Mutating an antibody Fv against the cyanophage baseplate Pam3 plug gp18 domain-containing protein

The target is the cyanophage baseplate Pam3 plug gp18 domain-containing protein: MQPAYYEINVIPSIADQEFTSSLNGVVLNMRLFFATTTKLWWLEISDADMTVTLSQICLRPGVWHKLSGKMPGYTGAGAVGVARLRPNEPFGDVNAFAGGFGLFFYDEVESE

The starting Fv, with VH and VL each numbered sequentially: VH: QVQLVQSGAEVKKPGASVKVSCKASGYDFIWNYMNWVRQAPGQGLEWMGEIIVYTDAAYYDEKFQGRVTMTRDTSISTAYMELSRLRSDDTAVYYCAREKLLDGKQLDYWGQGTTVTVSS VL: DIQMTQSPSFLSASVGDRVTITCRASQSIDDDLAWYQQKPEKAPKRLIYKADNLESGVPSRFSGSGSGTEFTLTISSLQPEDFATYYCQQGYDDDVTFGQGTKLEIK

Structure prediction before any mutation:
Amino acid sequence: MQPAYYEINVIPSIADQEFTSSLNGVVLNMRLFFATTTKLWWLEISDADMTVTLSQICLRPGVWHKLSGKMPGYTGAGAVGVARLRPNEPFGDVNAFAGGFGLFFYDEVESE
Amino acid sequence: QVQLVQSGAEVKKPGASVKVSCKASGYDFIWNYMNWVRQAPGQGLEWMGEIIVYTDAAYYDEKFQGRVTMTRDTSISTAYMELSRLRSDDTAVYYCAREKLLDGKQLDYWGQGTTVTVSS
Amino acid sequence: DIQMTQSPSFLSASVGDRVTITCRASQSIDDDLAWYQQKPEKAPKRLIYKADNLESGVPSRFSGSGSGTEFTLTISSLQPEDFATYYCQQGYDDDVTFGQGTKLEIK
């Protein structure tokens, strides 16, 4: 395990994208999407070997979500969250990840 | 353990500049924010601004816009605050304070403070 | 800017008393409120974060409550080491704002 933050590289200004990411050796499917009606960003996490959604997270800057309590069968340390990268940027915007914000994994080996 | 160690006291004349340093240890300096807060003698706490250490972007309270510059050097885990065109009412203790990347604007660890005295 | 108003500004109480300090925000800040203790010539120390979460190592006699615009810090049984100035701080918007402080003296 790495005692560090990892930025998840996403395609900026795309309202709906799917990708894979590895956390603590576990490969996960992720869908990052912007709900235009509510102006909320969501992260859906699925097991790479299954098509069943394991967790749906409403993203808010400055709030991180521990994965151990949100994903059945996941026993690793780790959390996901959004952090500010520039001041005075709106998050409720399809362009949020075009430099104003970043999506991060945090490795909890360092914290707990 | 998290530690923030600030540079020593400064005495300045009106019109000069001061640069205070804040050396961080015990945590991942890059993946956090550094805030600067000052306190005039007998007065309350006054937030000056923050720097996003990861991106080197800074955001200043309107009161200090144009006089303050916040920077950092990640190779030595050090943040800096420079205040220019000093006035007597800038006499204060200046603190650096850590804000965690994913926890919002909550200041969990503070430096010991740096006294800056501005007198003619 | 969001204005933070503390009351009282000054409080004198005896050891063993229950003390309550109030902080009012000029607009809703949800639960984005912290409480700090500052002793003379020392840096502030965070006691409470997100309105009601006790910082590790802080005595259980300290508690926080509230949301929206009204928040309280309570010391259930005042100890001699609790004399200090207490500040609330909002972290809801792009600026950070502190209350003006409450000086607590022990008699």

Every structure described here, and every gain, loss or lack of change, is computed rather than measured.

What do VH L102I and G104P do in CDR-H3? Together they increase predicted affinity. Ile102 gives up leucine's contacts with target Val63, Gly81, Val82 and Ala83, but stays against target Tyr5, Trp64 and Tyr106 and adds a backbone hydrogen bond to Tyr5. Pro104, lacking an amide hydrogen, rests on target Gly62 where glycine made a hydrogen bond. The VH Leu101 backbone now bonds to target Trp64, so the stiffer residues may settle the loop differently. Both mutations are carried forward.

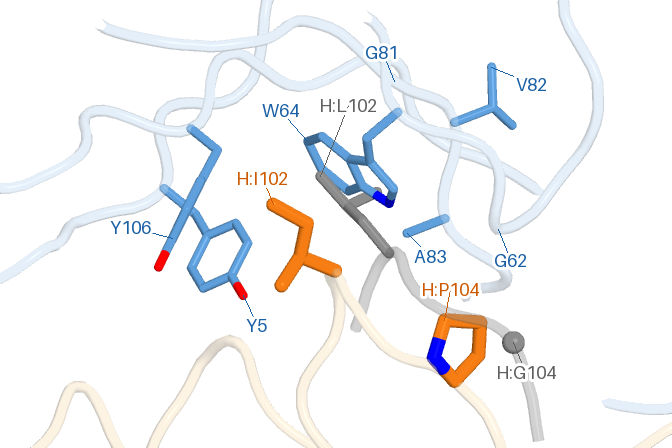
VH L102I and G104P near target Tyr5, Gly62, Trp64 and Tyr106, with old side chains gray, new ones orange and target residues blue. Each close-up shows one of several predicted models, with close polar atoms joined by dashes; the text goes by what most predictions agree on, which may be fewer bonds.

How do VH N32I and Y33E fare in CDR-H1? They are strongly disfavored by the calculation, which yields no reliable complex. Asn32 only grazes target Tyr5, while Tyr33 hydrogen-bonds to the backbone of target Arg84. Glutamate might seem a good partner for arginine, but may be too short to replace that bond.

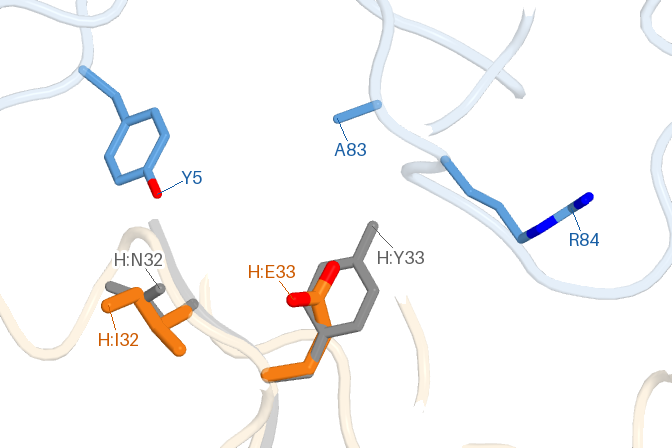
VH N32I and Y33E laid onto the earlier pose, near target Tyr5, Ala83 and Arg84.

What about VH D28M with L101Y? Predicted affinity decreases sharply, and the binding mode becomes uncertain. Asp28 in CDR-H1 has no lasting contact, whereas Leu101 in CDR-H3 lies against target Tyr5, Trp64 and Ala83. That nonpolar patch may be a poor place for tyrosine's hydroxyl.

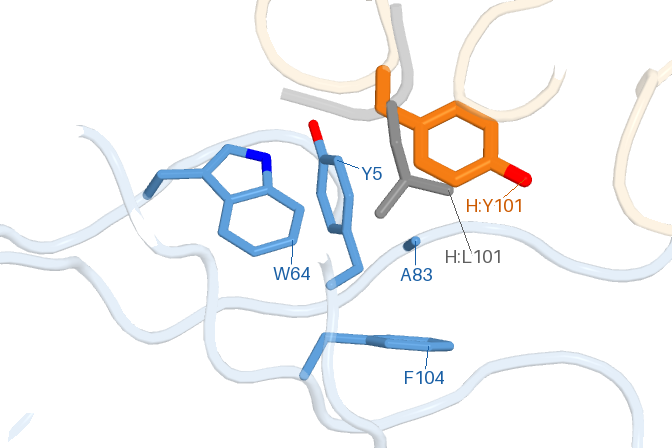
VH L101Y with target Tyr5, Trp64, Ala83 and Phe104.

What happens with VH D28S and the reversal I102L? The mutant is predicted to be deleterious. Ser28 merely brushes target Gln2 and Pro3. Leu102 keeps target Trp64 and Tyr106 but loses Tyr5, and VH Leu101 loses its hydrogen bond to target Trp64. Isoleucine, branched close to the backbone, may support the loop better in this setting.

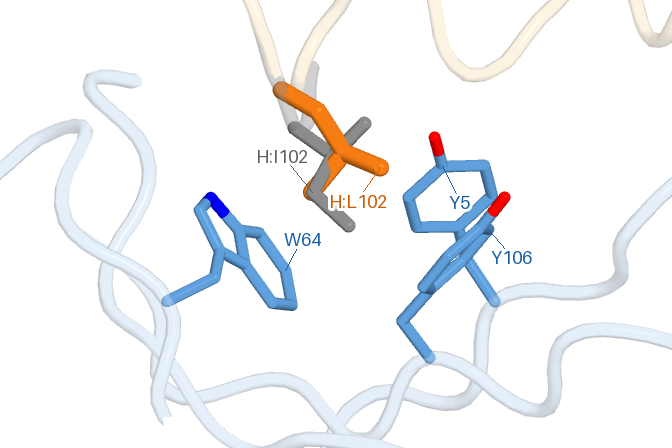
VH I102L with target Tyr5, Trp64 and Tyr106.

How does the design respond to VH Y27W and Y54W? Its predicted affinity decreases. Position 27 skims target Gln2 with either ring. In CDR-H2, Trp54 presses on target Leu85 and Phe104, where tyrosine only grazed Glu7 and Leu85, but VH Ile52 loses target Arg86. The larger ring may gain its contacts at a neighbor's expense.

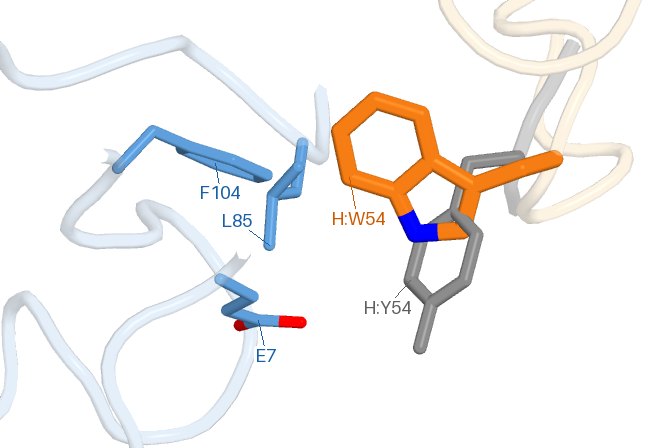
VH Y54W with target Glu7, Leu85 and Phe104.

And if VH Y54W is paired with L101V? This is expected to hurt badly, and the Fv cannot be placed with confidence. Since the previous mutant also carries Trp54 and suffers less, suspicion falls on Val101, which may be too short to cover target Tyr5, Trp64 and Ala83 as leucine does.

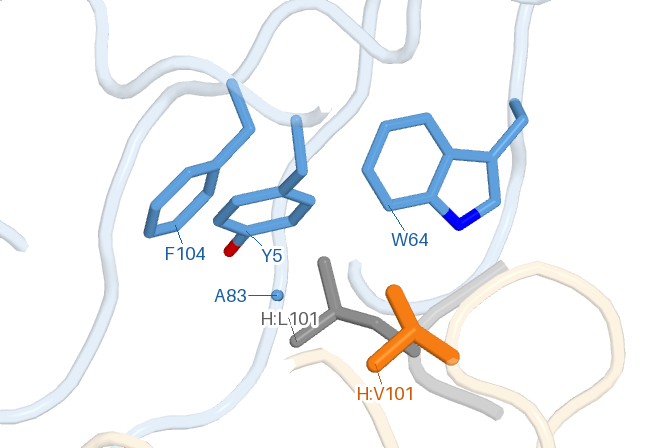
VH L101V with target Tyr5, Trp64, Ala83 and Phe104.

What does VH L101V do alongside D28K? Predicted affinity again falls steeply, with no dependable structure. The charge reversal affects a residue without a stable target contact. Two large losses sharing valine point to the lost reach of Leu101, though valine is never tested alone.

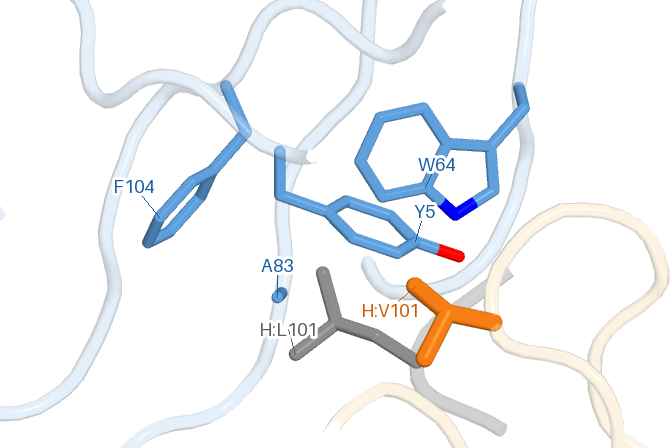
VH L101V amid target Tyr5, Trp64, Ala83 and Phe104.

What comes of VH I102F and P104E? The calculation disfavors them. Phe102 spreads over target Gly62, Trp64, Gly81 to Ala83, Phe104 and Tyr106 but leaves Tyr5, while Glu104 forms a salt bridge with target Arg84. VH Leu101 loses both its packing and its hydrogen bond with target Trp64. The new contacts may not make up for a disturbed loop.

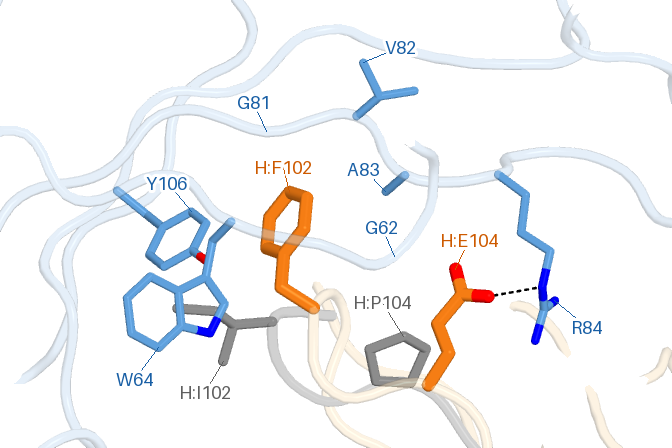
VH I102F and P104E with target Gly62, Trp64, Arg84 and Tyr106.

How do VH Y27S and I52E turn out? They are predicted to be highly deleterious, leaving no trustworthy pose. Tyr27 is peripheral, but Ile52 in CDR-H2 lies on target Leu85 and Arg86. Burying a carboxylate there is plausibly costly even beside an arginine, and removing the ring at 27 could also unsettle CDR-H1.

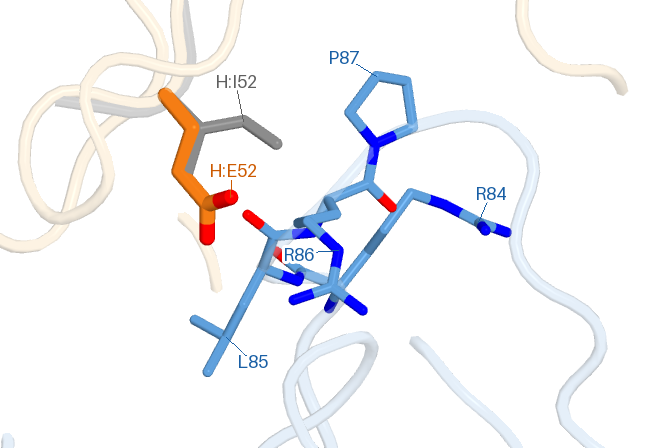
VH I52E laid onto the earlier pose, near target Arg84, Leu85, Arg86 and Pro87.

What if VH P104E comes with V53I? Predicted affinity decreases. Position 53 in CDR-H2 stays out of contact. Glu104 now only skims target Pro61, Gly62 and Arg84, and the bond from VH Leu101 to target Trp64 disappears again. Both Glu104 mutants thus suggest that proline helps shape the loop.

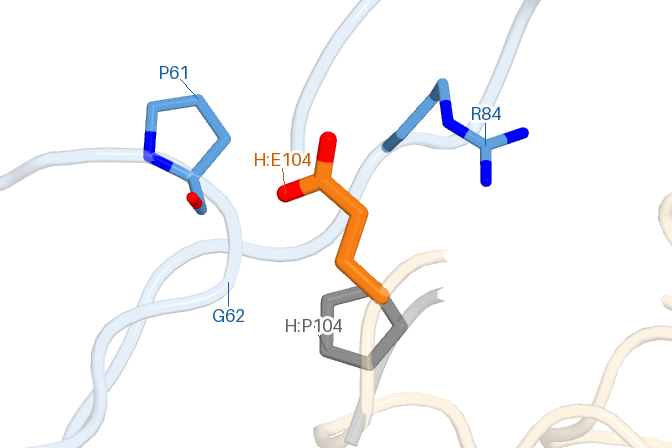
VH P104E with target Pro61, Gly62 and Arg84.

What is the effect of VH T55R with VL D94Y? The pair is expected to hurt. Arg55 touches target Leu85 and Gly99 but lacks threonine's hydrogen bond to the Leu85 backbone. In CDR-L3, Tyr94 replaces a salt bridge to target Arg84 with a hydrogen bond and packing on Arg84 and Pro87. The added bulk seems a poor exchange for the original polar interactions.

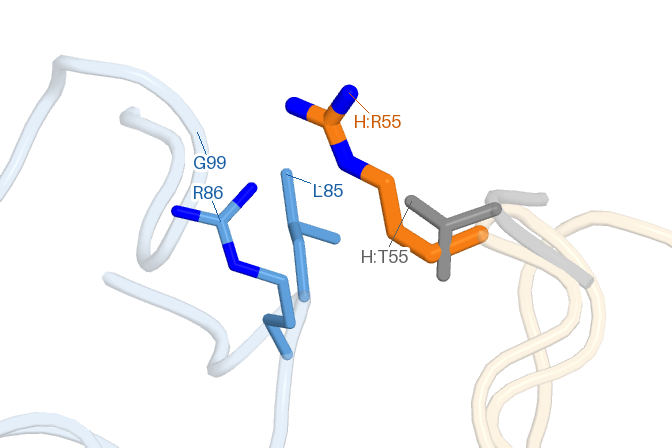
VH T55R with target Leu85, Arg86 and Gly99.

Where do VH W31F and I102L lead? They are predicted to be neutral and are not kept. Phe31 in CDR-H1 covers target Tyr5 and Phe104 as tryptophan does. Leu102 retains isoleucine's packing but loses the hydrogen bond to target Tyr5. New contacts from VH Tyr54 to target Glu7, Leu85 and Phe104 may compensate.

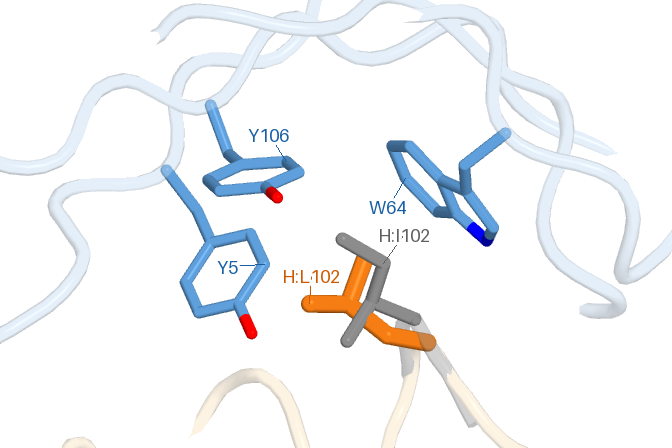
VH I102L beside target Tyr5, Trp64 and Tyr106.

What about VH K100R and L101G in CDR-H3? The calculation heavily disfavors this mutant and finds no convincing binding mode. Lys100 has no persistent target contact, so the likelier cause is glycine, which removes the side chain covering target Tyr5, Trp64 and Ala83 and may loosen the loop.

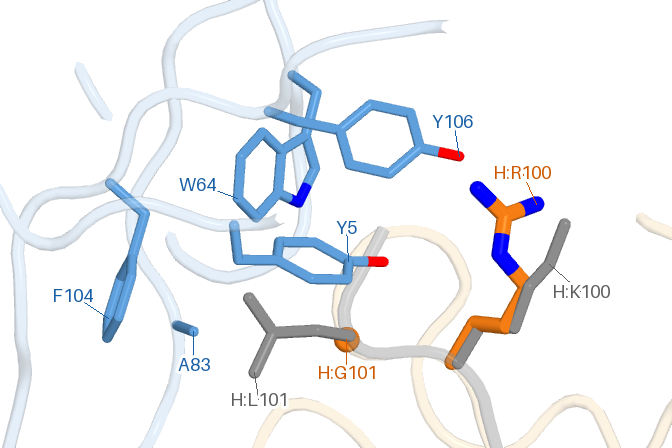
VH K100R and L101G laid onto the earlier pose, near target Tyr5, Trp64, Ala83 and Phe104.

How do VH L101F and D103G fare? They are predicted to be beneficial. Phe101 keeps target Tyr5 and Ala83 and trades Trp64 for Leu85 and Phe104, a nonpolar surface suited to a plain ring. Gly103 makes a backbone hydrogen bond with target Gly62, where aspartate had no steady partner, and VH Tyr54 bonds to target Glu7. These gains apparently outweigh the loss of contacts from VH Ile102 to target Tyr5 and Tyr106, and from VH Pro104 to target Gly62. The mutant becomes the best design so far.

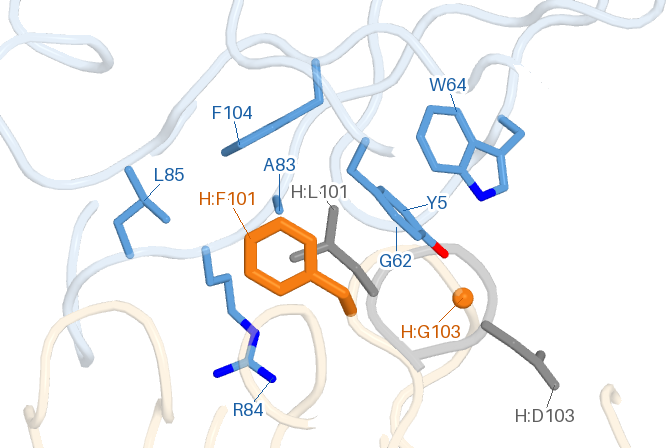
VH L101F and D103G with target Tyr5, Gly62, Ala83, Leu85 and Phe104.

What do VH W31Y and A58T do? Predicted affinity increases, and both are carried forward. Tyr31 sits on target Tyr5 and Phe104 just as tryptophan does, and position 58 in CDR-H2 only brushes target Pro87 either way. The contacts do not explain the gain.

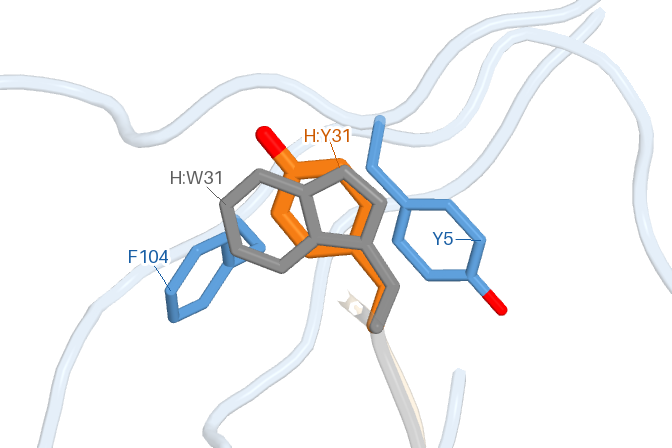
VH W31Y with target Tyr5 and Phe104.

What happens with VH K105R and VL V96L? Predicted affinity is about the same, so the best design so far stands. Arg105 in CDR-H3 adds packing against target Arg84 but, like lysine, places a positive charge beside it. Position 96 in CDR-L3 has no steady contact with either side chain.

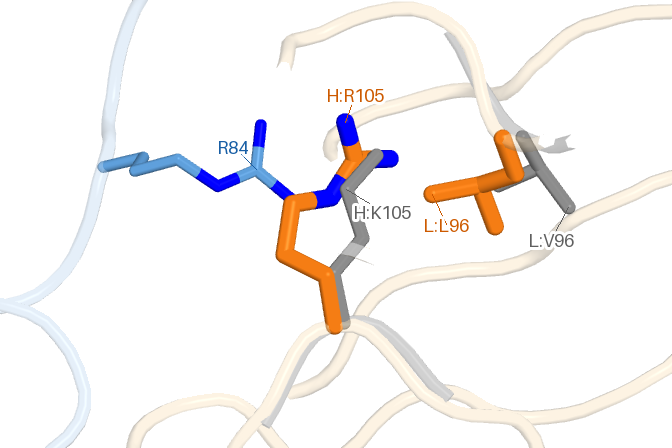
VH K105R and VL V96L with target Arg84.

And VH D28S with VL N53T? They are predicted to be neutral and are not adopted. Ser28 grazes target Gln2 as well as Tyr5, and position 53 in CDR-L2 remains off the interface. VH Phe101 loses its packing on target Tyr5 without an evident net cost.

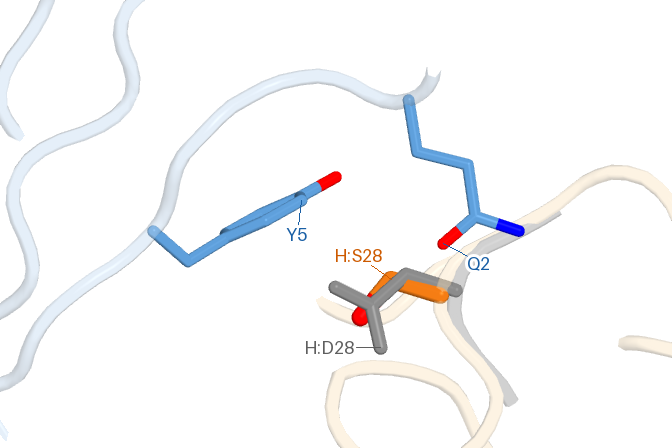
VH D28S with target Gln2 and Tyr5.

The best design overall carries VH W31Y, A58T, L101F, L102I, D103G and G104P. The calculation favors it by a large margin over the starting Fv and models its interface confidently.

Its sequence: VH: QVQLVQSGAEVKKPGASVKVSCKASGYDFIYNYMNWVRQAPGQGLEWMGEIIVYTDATYYDEKFQGRVTMTRDTSISTAYMELSRLRSDDTAVYYCAREKFIGPKQLDYWGQGTTVTVSS VL: DIQMTQSPSFLSASVGDRVTITCRASQSIDDDLAWYQQKPEKAPKRLIYKADNLESGVPSRFSGSGSGTEFTLTISSLQPEDFATYYCQQGYDDDVTFGQGTKLEIK

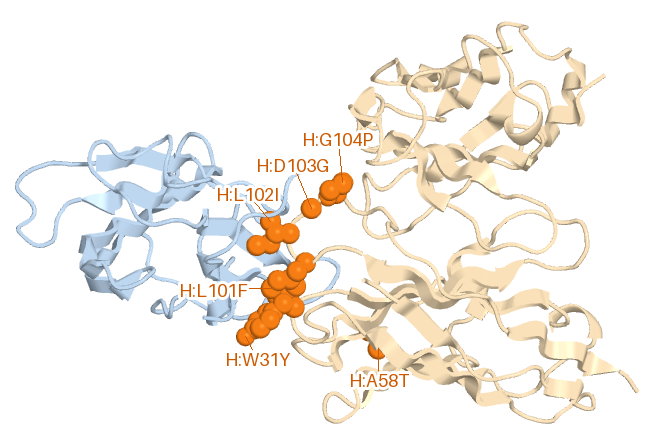
The whole final complex, with the target pale blue, the binder pale orange and side chains that differ from the start as orange spheres.

What does this target want from a binder? The predictions favor nonpolar cover for target Tyr5, Trp64, Ala83, Leu85 and Phe104. That means an aromatic ring at VH 31, phenylalanine or leucine at VH 101, and isoleucine at VH 102, where leucine is tolerated in one setting. Beside target Gly62 they favor VH Gly103 and Pro104, probably for backbone shape.

Around target Arg84, the favored design keeps salt bridges from VH Glu50 and Glu99. VH Tyr33 and Thr55 hydrogen-bond to the target backbone at Arg84 and Leu85, and VH Tyr54 bonds to target Glu7. VH Ile52, VH Tyr59 and VL Asp94 line the target loop from Leu85 to Asn88.

The predictions argue most strongly against valine, glycine or tyrosine at VH 101 and glutamate at VH 33 or 52. They also disfavor glutamate at VH 104 and extra bulk at VH 54, 55 or 102 or VL 94 that displaces existing contacts. Because all mutations come in pairs, each single-residue preference remains an inference.